# Editing a minibinder against a Streptomyces ATP-binding protein

The target, a Streptomyces ATP-binding protein or one domain of it: MAHGPRAPREARRIARGVLEEAWRVGGETVDAMLLVVSELVTNAVEHARPHLSLRLHREHADRRIWISLTDGGPAAREGAWTASCAADEHGRGMAVIAALSAAHGTSTHPDGRATHWACLRTPA

The starting binder, 85 residues long: GRVLKDVDKTVDGIKYLFFIDVEGDYVSVDAPAQRKGSKEVKNAAFAVPKSEVEKVKKYVKNGEDDKLMELLIKIAKKEAPQIYQ

A model of the two together, with the target as the first chain:
Amino acid sequence: MAHGPRAPREARRIARGVLEEAWRVGGETVDAMLLVVSELVTNAVEHARPHLSLRLHREHADRRIWISLTDGGPAAREGAWTASCAADEHGRGMAVIAALSAAHGTSTHPDGRATHWACLRTPA
Amino acid sequence: GRVLKDVDKTVDGIKYLFFIDVEGDYVSVDAPAQRKGSKEVKNAAFAVPKSEVEKVKKYVKNGEDDKLMELLIKIAKKEAPQIYQ
Repeated sequence: MAHGPRAPREARRIARGVLEEAWRVGGETVDAMLLVVSELVTNAVEHARPHLSLRLHREHADRRIWISLTDGGPAAREGAWTASCAADEHGRGMAVIAALSAAHGTSTHPDGRATHWACLRTPA
Repeated sequence: GRVLKDVDKTVDGIKYLFFIDVEGDYVSVDAPAQRKGSKEVKNAAFAVPKSEVEKVKKYVKNGEDDKLMELLIKIAKKEAPQIYQ
């Protein structure tokens, strides 16, 4: 997926296809998941190195979907992220993710890439 | 080329999810896990040790998901024992 200002729209289009067509997820739940997708991708476009990789995984036994975005790690070294603490666009996006997800988090890989994930429940 | 694989399974009351990224001989794994009944999700990201890379690649290629899960849980407990014990 391209790292640029059109990436959130492209990510939402791809995710909608999977959620609605492949997995038949209902409308309000799809909207929440797409908002999470948009916030994850927007944050990476603005603050992380390329390349971006979006993954969706539906649990077999439980009604949860995981949304995972991997990027090349923070573009600005440090502090890297007190900006999520600022009341600006980035802090607002994490608050949206936290409000909509059952769980969310970040992992740092040994090669410096970062993965940001959120888990959302689907209705019966 | 690059191969992506996702698998999940509950083992001994813990839900393991592995996001697997195979790129040549480098295999990276992002591994959230959650004990049943807990709201806490623990996670680690690690590289598959070189000695296990070919076995992981084989199980991914052949769709041997049960063997893949068993091996990755073992690797995760060795690579991040403070998280997955």

The site lies mainly on the target's strands, which present Arg55, His57, Trp66, His109, Arg113 and Trp117, with Glu59 and His60 in an adjoining loop. The binder meets it chiefly with four strands of its own. Each mutant is made from, and compared with, the best design so far, called the incumbent. All structures and effects on binding described here come from a predictive model, not from laboratory measurement.

## Mutant 1

The binder takes glutamate in place of Leu4, which lies against target Arg55, and serine in place of Asn43, which hydrogen-bonds to target Ser107 and rests on Trp117. The mutant is predicted to bind more tightly and becomes the incumbent.

Glu4 adds a salt bridge to Arg55, as does the binder's Asp21, while Ser43 only grazes the target. Charge pairing or a smaller residue beside Trp117 may help, but their effects cannot be separated.

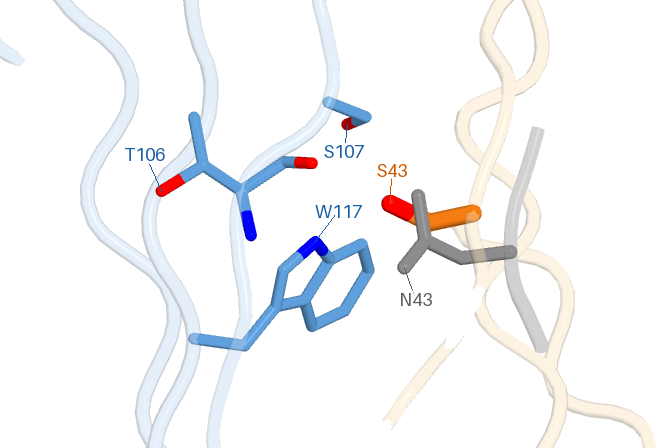
Serine in place of binder Asn43 near target Thr106, Ser107 and Trp117, with the old side chain gray, the new one orange and target residues blue. The close-ups each come from a single predicted structure, whose polar contacts are dashed; the description keeps to bonds found in a majority of the models.

## Mutant 2

Aspartate goes in place of Glu4, the partner of target Arg55, and valine in place of Phe46, which brushes target Pro110. The modelled interaction gets weaker.

The binder's Asp4 and Asp6 both lack their former salt bridges to Arg55. Shorter reach at position 4 could matter, or Val46 may support the binder's fold less well.

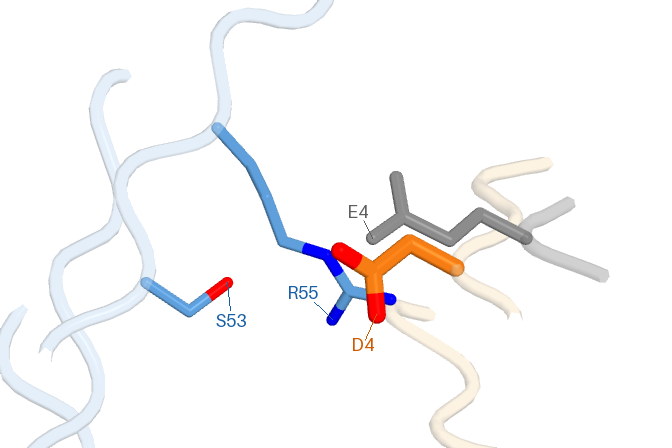
Aspartate in place of binder Glu4, near target Ser53 and Arg55.

## Mutant 3

This mutant has isoleucine in place of Arg2, methionine in place of Lys5 and histidine in place of Phe19. Arg2 skims target Ser53, the Lys5 backbone bonds to target Arg55, and Phe19 covers target Arg55, His57, Trp66 and Ser68. Together the edits are predicted to be harmful.

Ile2 makes no lasting contact, Met5 loses the backbone bond, and His19 offers just a hydrogen bond to Ser68. Losing phenylalanine's broad nonpolar contact is one plausible cause.

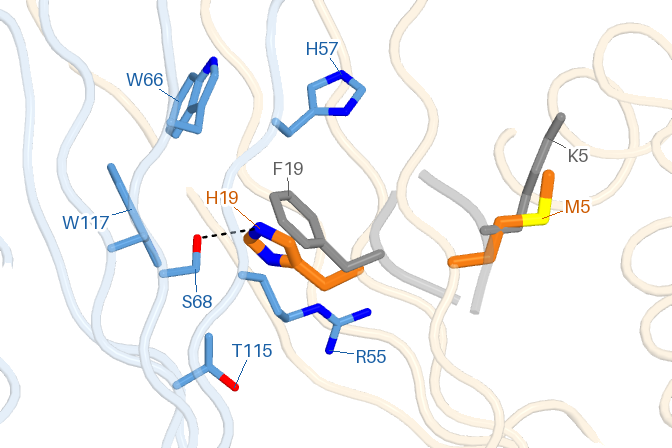
Histidine in place of binder Phe19 and methionine in place of Lys5, with target Arg55, His57, Trp66 and Ser68.

## Mutant 4

Threonine goes in place of Asp21, a second-strand residue salt-bridged to target Arg55. The mutant is predicted to bind far better and is the new incumbent.

Thr21 hydrogen-bonds to Arg55 instead, and the binder's Arg2 and Asp8 gain hydrogen bonds to target Ser53 and His60. Threonine's branched side chain favors strands, and Arg55 already has acidic partners, so a steadier strand may be worth more than the charge.

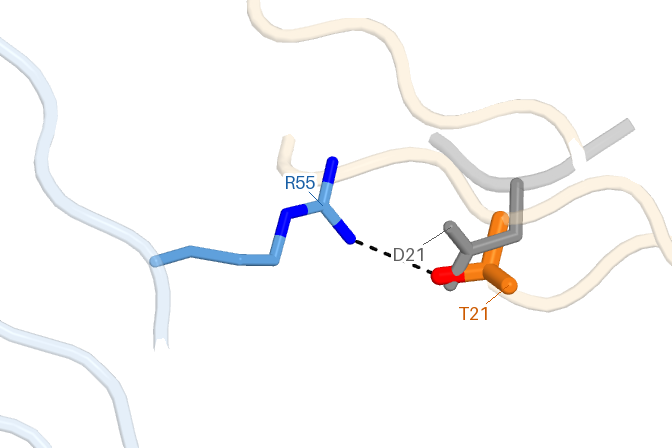
Threonine in place of binder Asp21, beside target Arg55.

## Mutant 5

The edit is glycine in place of Ala45, a fourth-strand residue resting on target His109. The result is inferior by the score.

Gly45 makes only glancing contact with target residues 107 to 110, and the binder's Tyr26 leaves target Asp111. Removing the methyl group probably costs packing and loosens the strand.

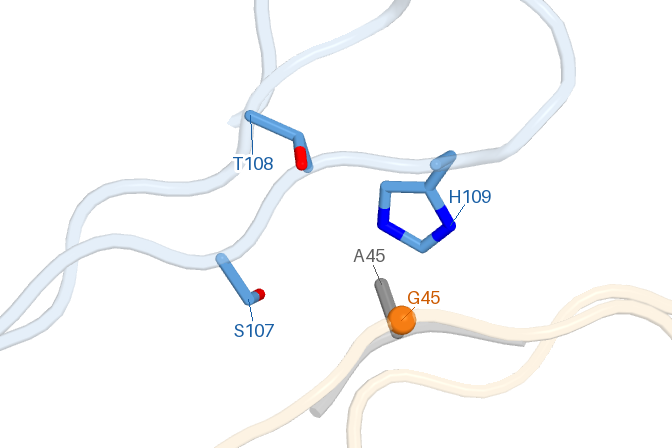
Glycine in place of binder Ala45, near target Ser107, Thr108 and His109.

## Mutant 6

Tryptophan goes in place of Lys15, which pairs with target Asp62 but sits near the positive Arg64. Glutamate goes in place of Gln34, which hydrogen-bonds to that arginine. Predicted binding is about unchanged, so the incumbent stays.

Trp15 lies on target Glu59 and Trp66, and Glu34 forms a salt bridge with Arg64. These gains may be offset by the binder's Ser43 losing hydrogen bonds it has by now made to target Ser107 and Trp117.

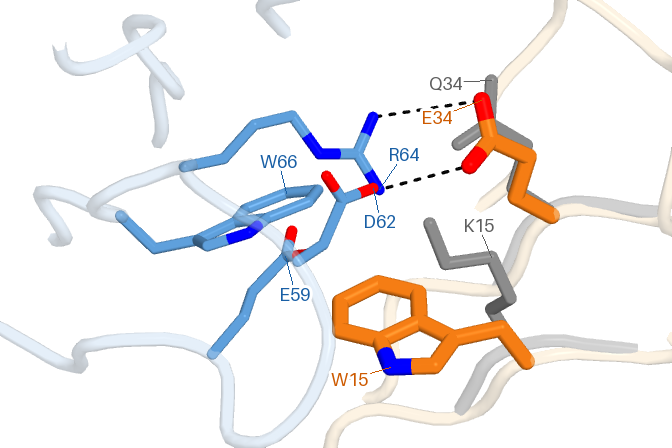
Tryptophan in place of binder Lys15 and glutamate in place of Gln34, with target Glu59, Asp62, Arg64 and Trp66.

## Mutant 7

The binder takes alanine in place of Leu17, which sits against target His57 and Trp66, and isoleucine in place of Asp30, which hydrogen-bonds to target His109 and Thr115. The modelled interaction gets much weaker.

Ala17 falls out of contact, and Ile30 touches the same partners but cannot hydrogen-bond through its side chain. Either the lost packing or the unsatisfied polar groups could be responsible.

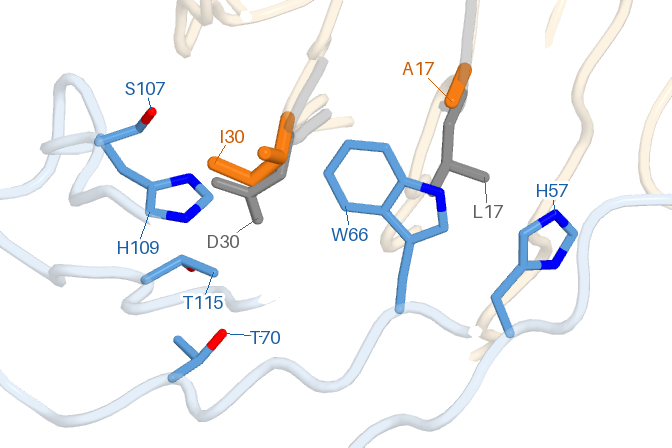
Isoleucine in place of binder Asp30 and alanine in place of Leu17, with target His57, Trp66, His109 and Thr115.

## Mutant 8

Here tryptophan stands in place of Asp6, leucine in place of Gln34 and arginine in place of Ala45. The old residues contact target Arg55 and His57, Arg64, and His109, respectively. The mutant is predicted to bind far more weakly.

The binder shifts on the target. Trp6 meets His57 but has no salt bridge to Arg55, Leu34 moves to target Trp66 and Ala103, and Arg45 stays on His109. Added bulk and lost polar bonds may both contribute.

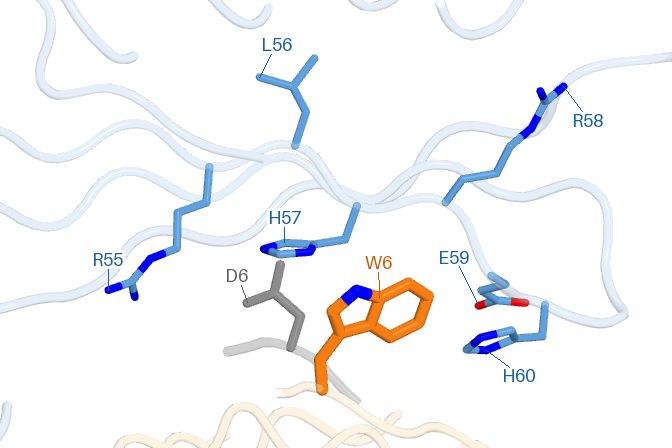
Tryptophan in place of binder Asp6, beside target residues Arg55 to His60.

## Mutant 9

Tryptophan goes in place of Arg2, which hydrogen-bonds to target Ser53, and histidine in place of Ser43, which bonds to target Ser107 and Trp117. The pair is predicted to be very harmful.

Trp2 merely brushes target Arg113. His43 presses against both of serine's partners but loses the bond to Trp117, suggesting that a ring fits poorly here.

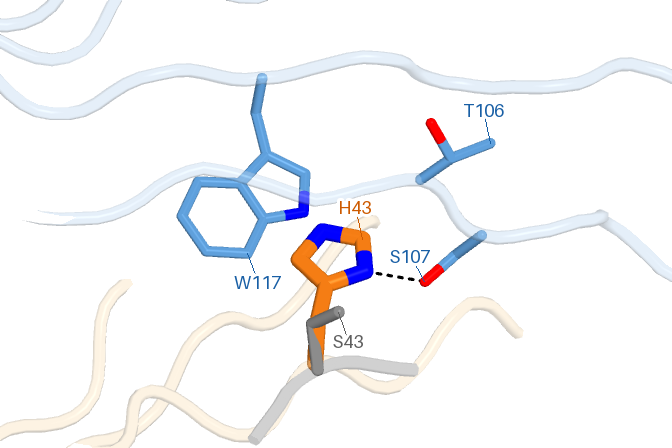
Histidine in place of binder Ser43, near target Thr106, Ser107 and Trp117.

## Mutant 10

Aspartate goes in place of Glu4, which bonds to target Ser53 and Arg55, and glycine in place of Val41, a loop residue nestled against target Trp66, Ala103 and Trp117. The mutant is far inferior by the score.

Asp4 loses Ser53 but keeps the salt bridge this time. Gly41 trades its packing for a backbone hydrogen bond to target His104, probably poor compensation for uncovering a hydrophobic patch.

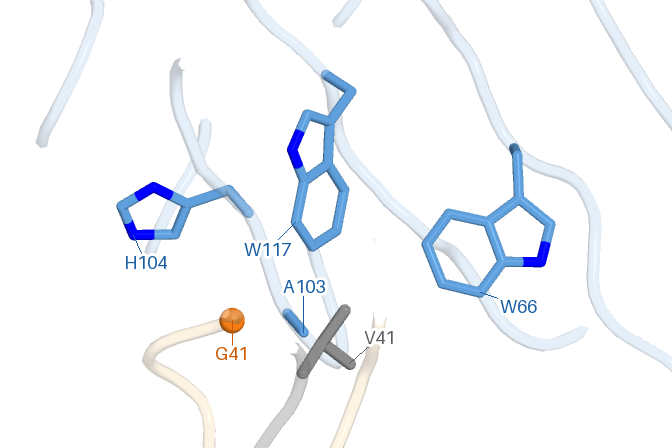
Glycine in place of binder Val41, with target Trp66, Ala103, His104 and Trp117.

## Mutant 11

The only edit is valine in place of Glu4, the partner of target Ser53 and Arg55. It is predicted to be harmless, with no real gain, and is not kept.

Val4 lies against Arg55 with neither polar bond. The salt bridge appears dispensable, although valine's liking for strands may offset its loss.

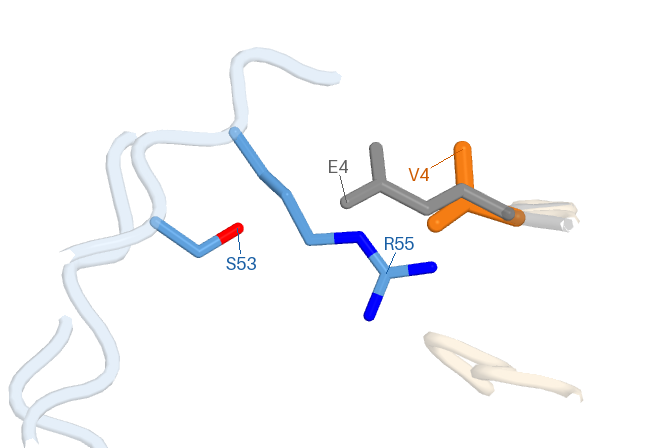
Valine in place of binder Glu4, near target Ser53 and Arg55.

## Mutant 12

Glutamine goes in place of Ile20, whose backbone hydrogen-bonds to target Arg55. The mutant is predicted to bind much worse.

The model finds no reliable placement for the binder, so new contacts cannot be read. Since the original bond uses the backbone, the isoleucine side chain may serve to hold the binder's own fold together.

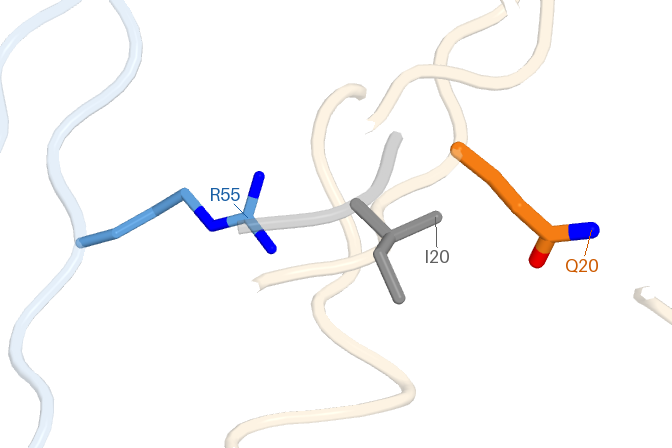
Glutamine in place of binder Ile20 near target Arg55, with the mutant laid onto the incumbent's pose.

## Mutant 13

The binder takes threonine in place of Ser28, glycine in place of Ala45 and isoleucine in place of Met69. Ser28 grazes target His109 and Arg113, Ala45 rests on His109, and Met69, in a binder helix, has no regular target contact. The modelled interaction gets far weaker.

Thr28 hydrogen-bonds to Arg113, Gly45 makes a backbone bond to target Thr108, and Ile69 stays off the interface. Glycine alone scored worse earlier, but the contacts do not explain so large a drop.

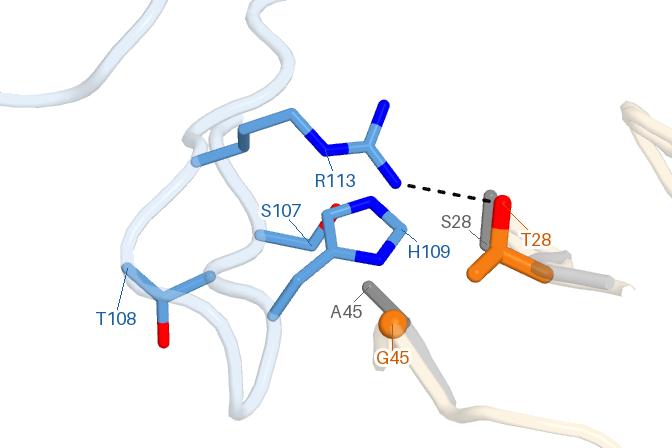
Glycine in place of binder Ala45 and threonine in place of Ser28, with target Ser107, Thr108, His109 and Arg113.

## Mutant 14

Leucine goes in place of Ile20, backbone-bonded to target Arg55, and serine in place of Gln34, the partner of target Arg64. The combination is predicted to be strongly harmful.

Leu20 retains the backbone bond, while Ser34 no longer reaches the target. The lost Arg64 contact may be the cause, or position 20 may need isoleucine's particular shape.

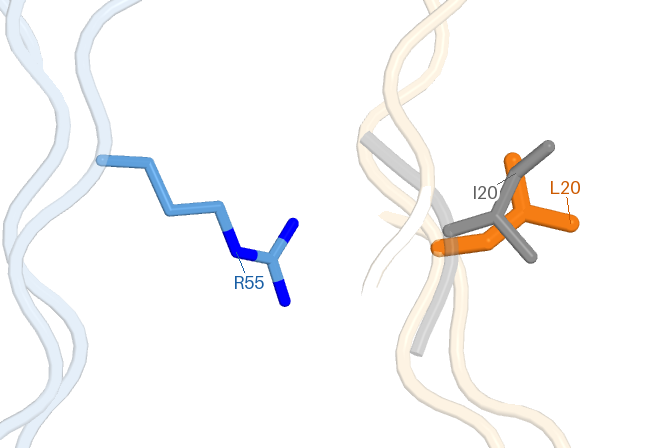
Leucine in place of binder Ile20, beside target Arg55.

## Mutant 15

This mutant pairs valine in place of Glu4, which bonds to target Ser53 and Arg55, with histidine in place of Ser43, which bonds to target Ser107 and Trp117. It is predicted to bind much more weakly.

Val4 keeps only its packing, and His43 again loses the Trp117 bond. Because valine alone was neutral, histidine is the likely cause.

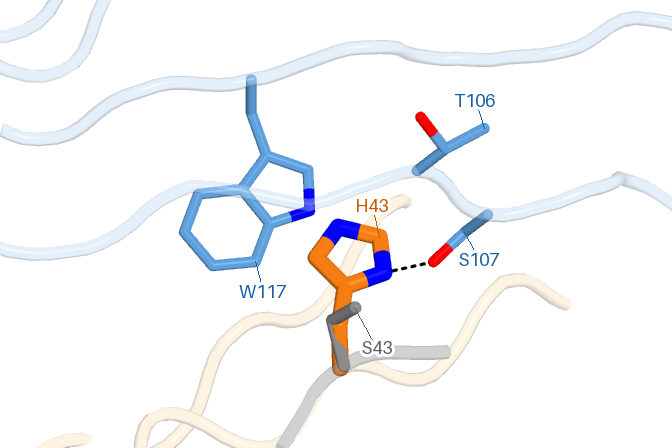
Histidine in place of binder Ser43, with target Thr106, Ser107 and Trp117.

## Mutant 16

Phenylalanine goes in place of both Lys15 and Pro32, and glycine in place of Ala45. Lys15 sits by target Asp62 and Arg64, Pro32 on target Trp66 and Trp117, and Ala45 on target His109. The mutant is superior by the score, and all three edits pass into the incumbent.

Phe15 lies on target Glu59 and Trp66, Phe32 meets both tryptophans, and Gly45 hardly makes contact. Since glycine alone was unfavorable, the gain probably comes from one or both rings. Removing proline may also regularize the third strand.

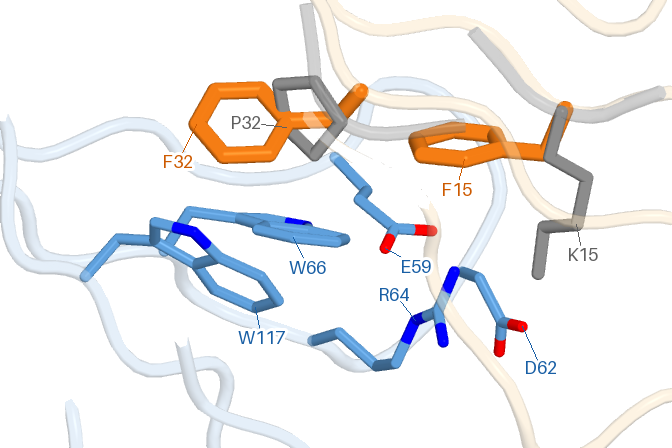
Phenylalanine in place of binder Lys15 and Pro32, with target Glu59, Asp62, Arg64, Trp66 and Trp117.

## Mutant 17

Tyrosine goes in place of Gln34, which hydrogen-bonds to target Arg64. The mutant is predicted to bind worse.

Tyr34 leans on Arg64 and target Trp66 without that bond, and the binder's Lys36 gains a salt bridge to target Asp62. Among the edits at position 34, only glutamate keeps a polar bond to Arg64, and only its mutant holds level, suggesting that the bond matters.

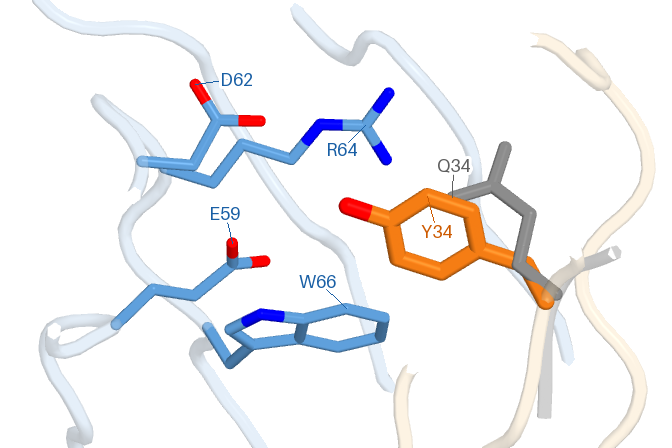
Tyrosine in place of binder Gln34, with target Glu59, Asp62, Arg64 and Trp66.

## Mutant 18

Glutamate goes in place of Asp8, which hydrogen-bonds to target His57 and the His60 backbone, and lysine in place of Val29, which skims target His109. The modelled interaction gets weaker.

Glu8 preserves those bonds and also touches target Glu59, while Lys29 stays marginal. The contacts offer no clear explanation.

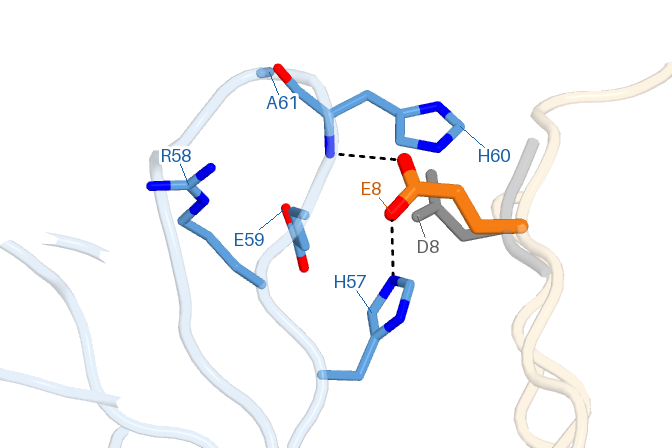
Glutamate in place of binder Asp8, beside target residues His57 to Ala61.

## Mutant 19

Glutamine goes in place of Glu4, which bonds to target Ser53 and Arg55. Predicted binding is essentially level, and the incumbent stands.

Gln4 keeps the Ser53 bond and lies against Arg55 without a salt bridge. As with valine, the charge seems unnecessary.

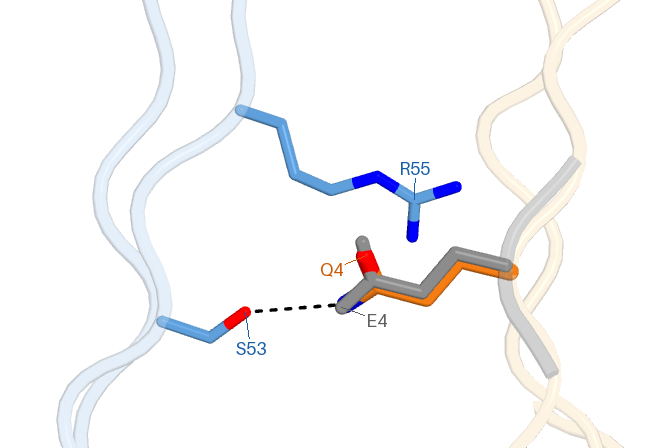
Glutamine in place of binder Glu4, near target Ser53 and Arg55.

## What the target wants from a binder

The best design is mutant 16: GRVEKDVDKTVDGIFYLFFITVEGDYVSVDAFAQRKGSKEVKSAGFAVPKSEVEKVKKYVKNGEDDKLMELLIKIAKKEAPQIYQ

It carries Glu4, Phe15, Thr21, Phe32, Ser43 and Gly45. Its modelled interface is confident, and it is predicted to bind far better than the starting binder.

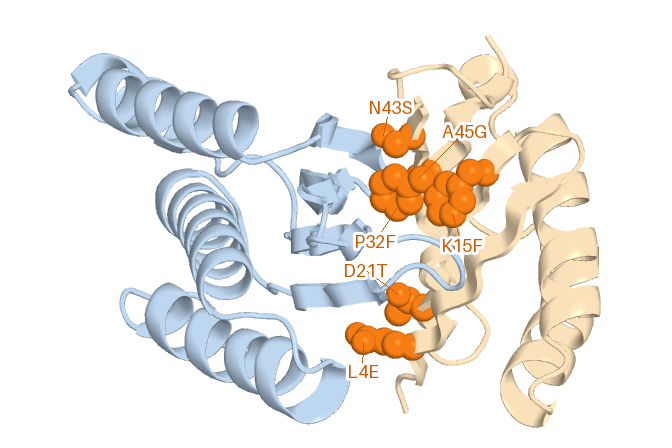
The final complex, with the target pale blue, the binder pale orange and side chains that differ from the start as orange spheres.

Around target Arg55, the predictions favor threonine over aspartate at binder position 21, the clearest single gain, and isoleucine at 20. Position 4 accepts glutamate, glutamine or valine, so a salt bridge there appears optional.

Across target His57, Trp66 and Trp117, they favor nonpolar cover from binder Phe15, Leu17, Phe19, Phe32 and Val41, though these were tested only alongside other edits. Around that patch, they favor polar side chains of suitable length: binder Asp6 and Asp8 at target His57, Asp30 at His109 and Thr115, Gln34 at Arg64, and a small serine at 43 beside Trp117.

The predictions argue against glutamine at binder position 20, tyrosine at 34 and histidine at 43, and less directly against aspartate at 4 or shrinking Leu17 or Val41. Gly45 survives in the best design, but the only isolated comparison there favors alanine.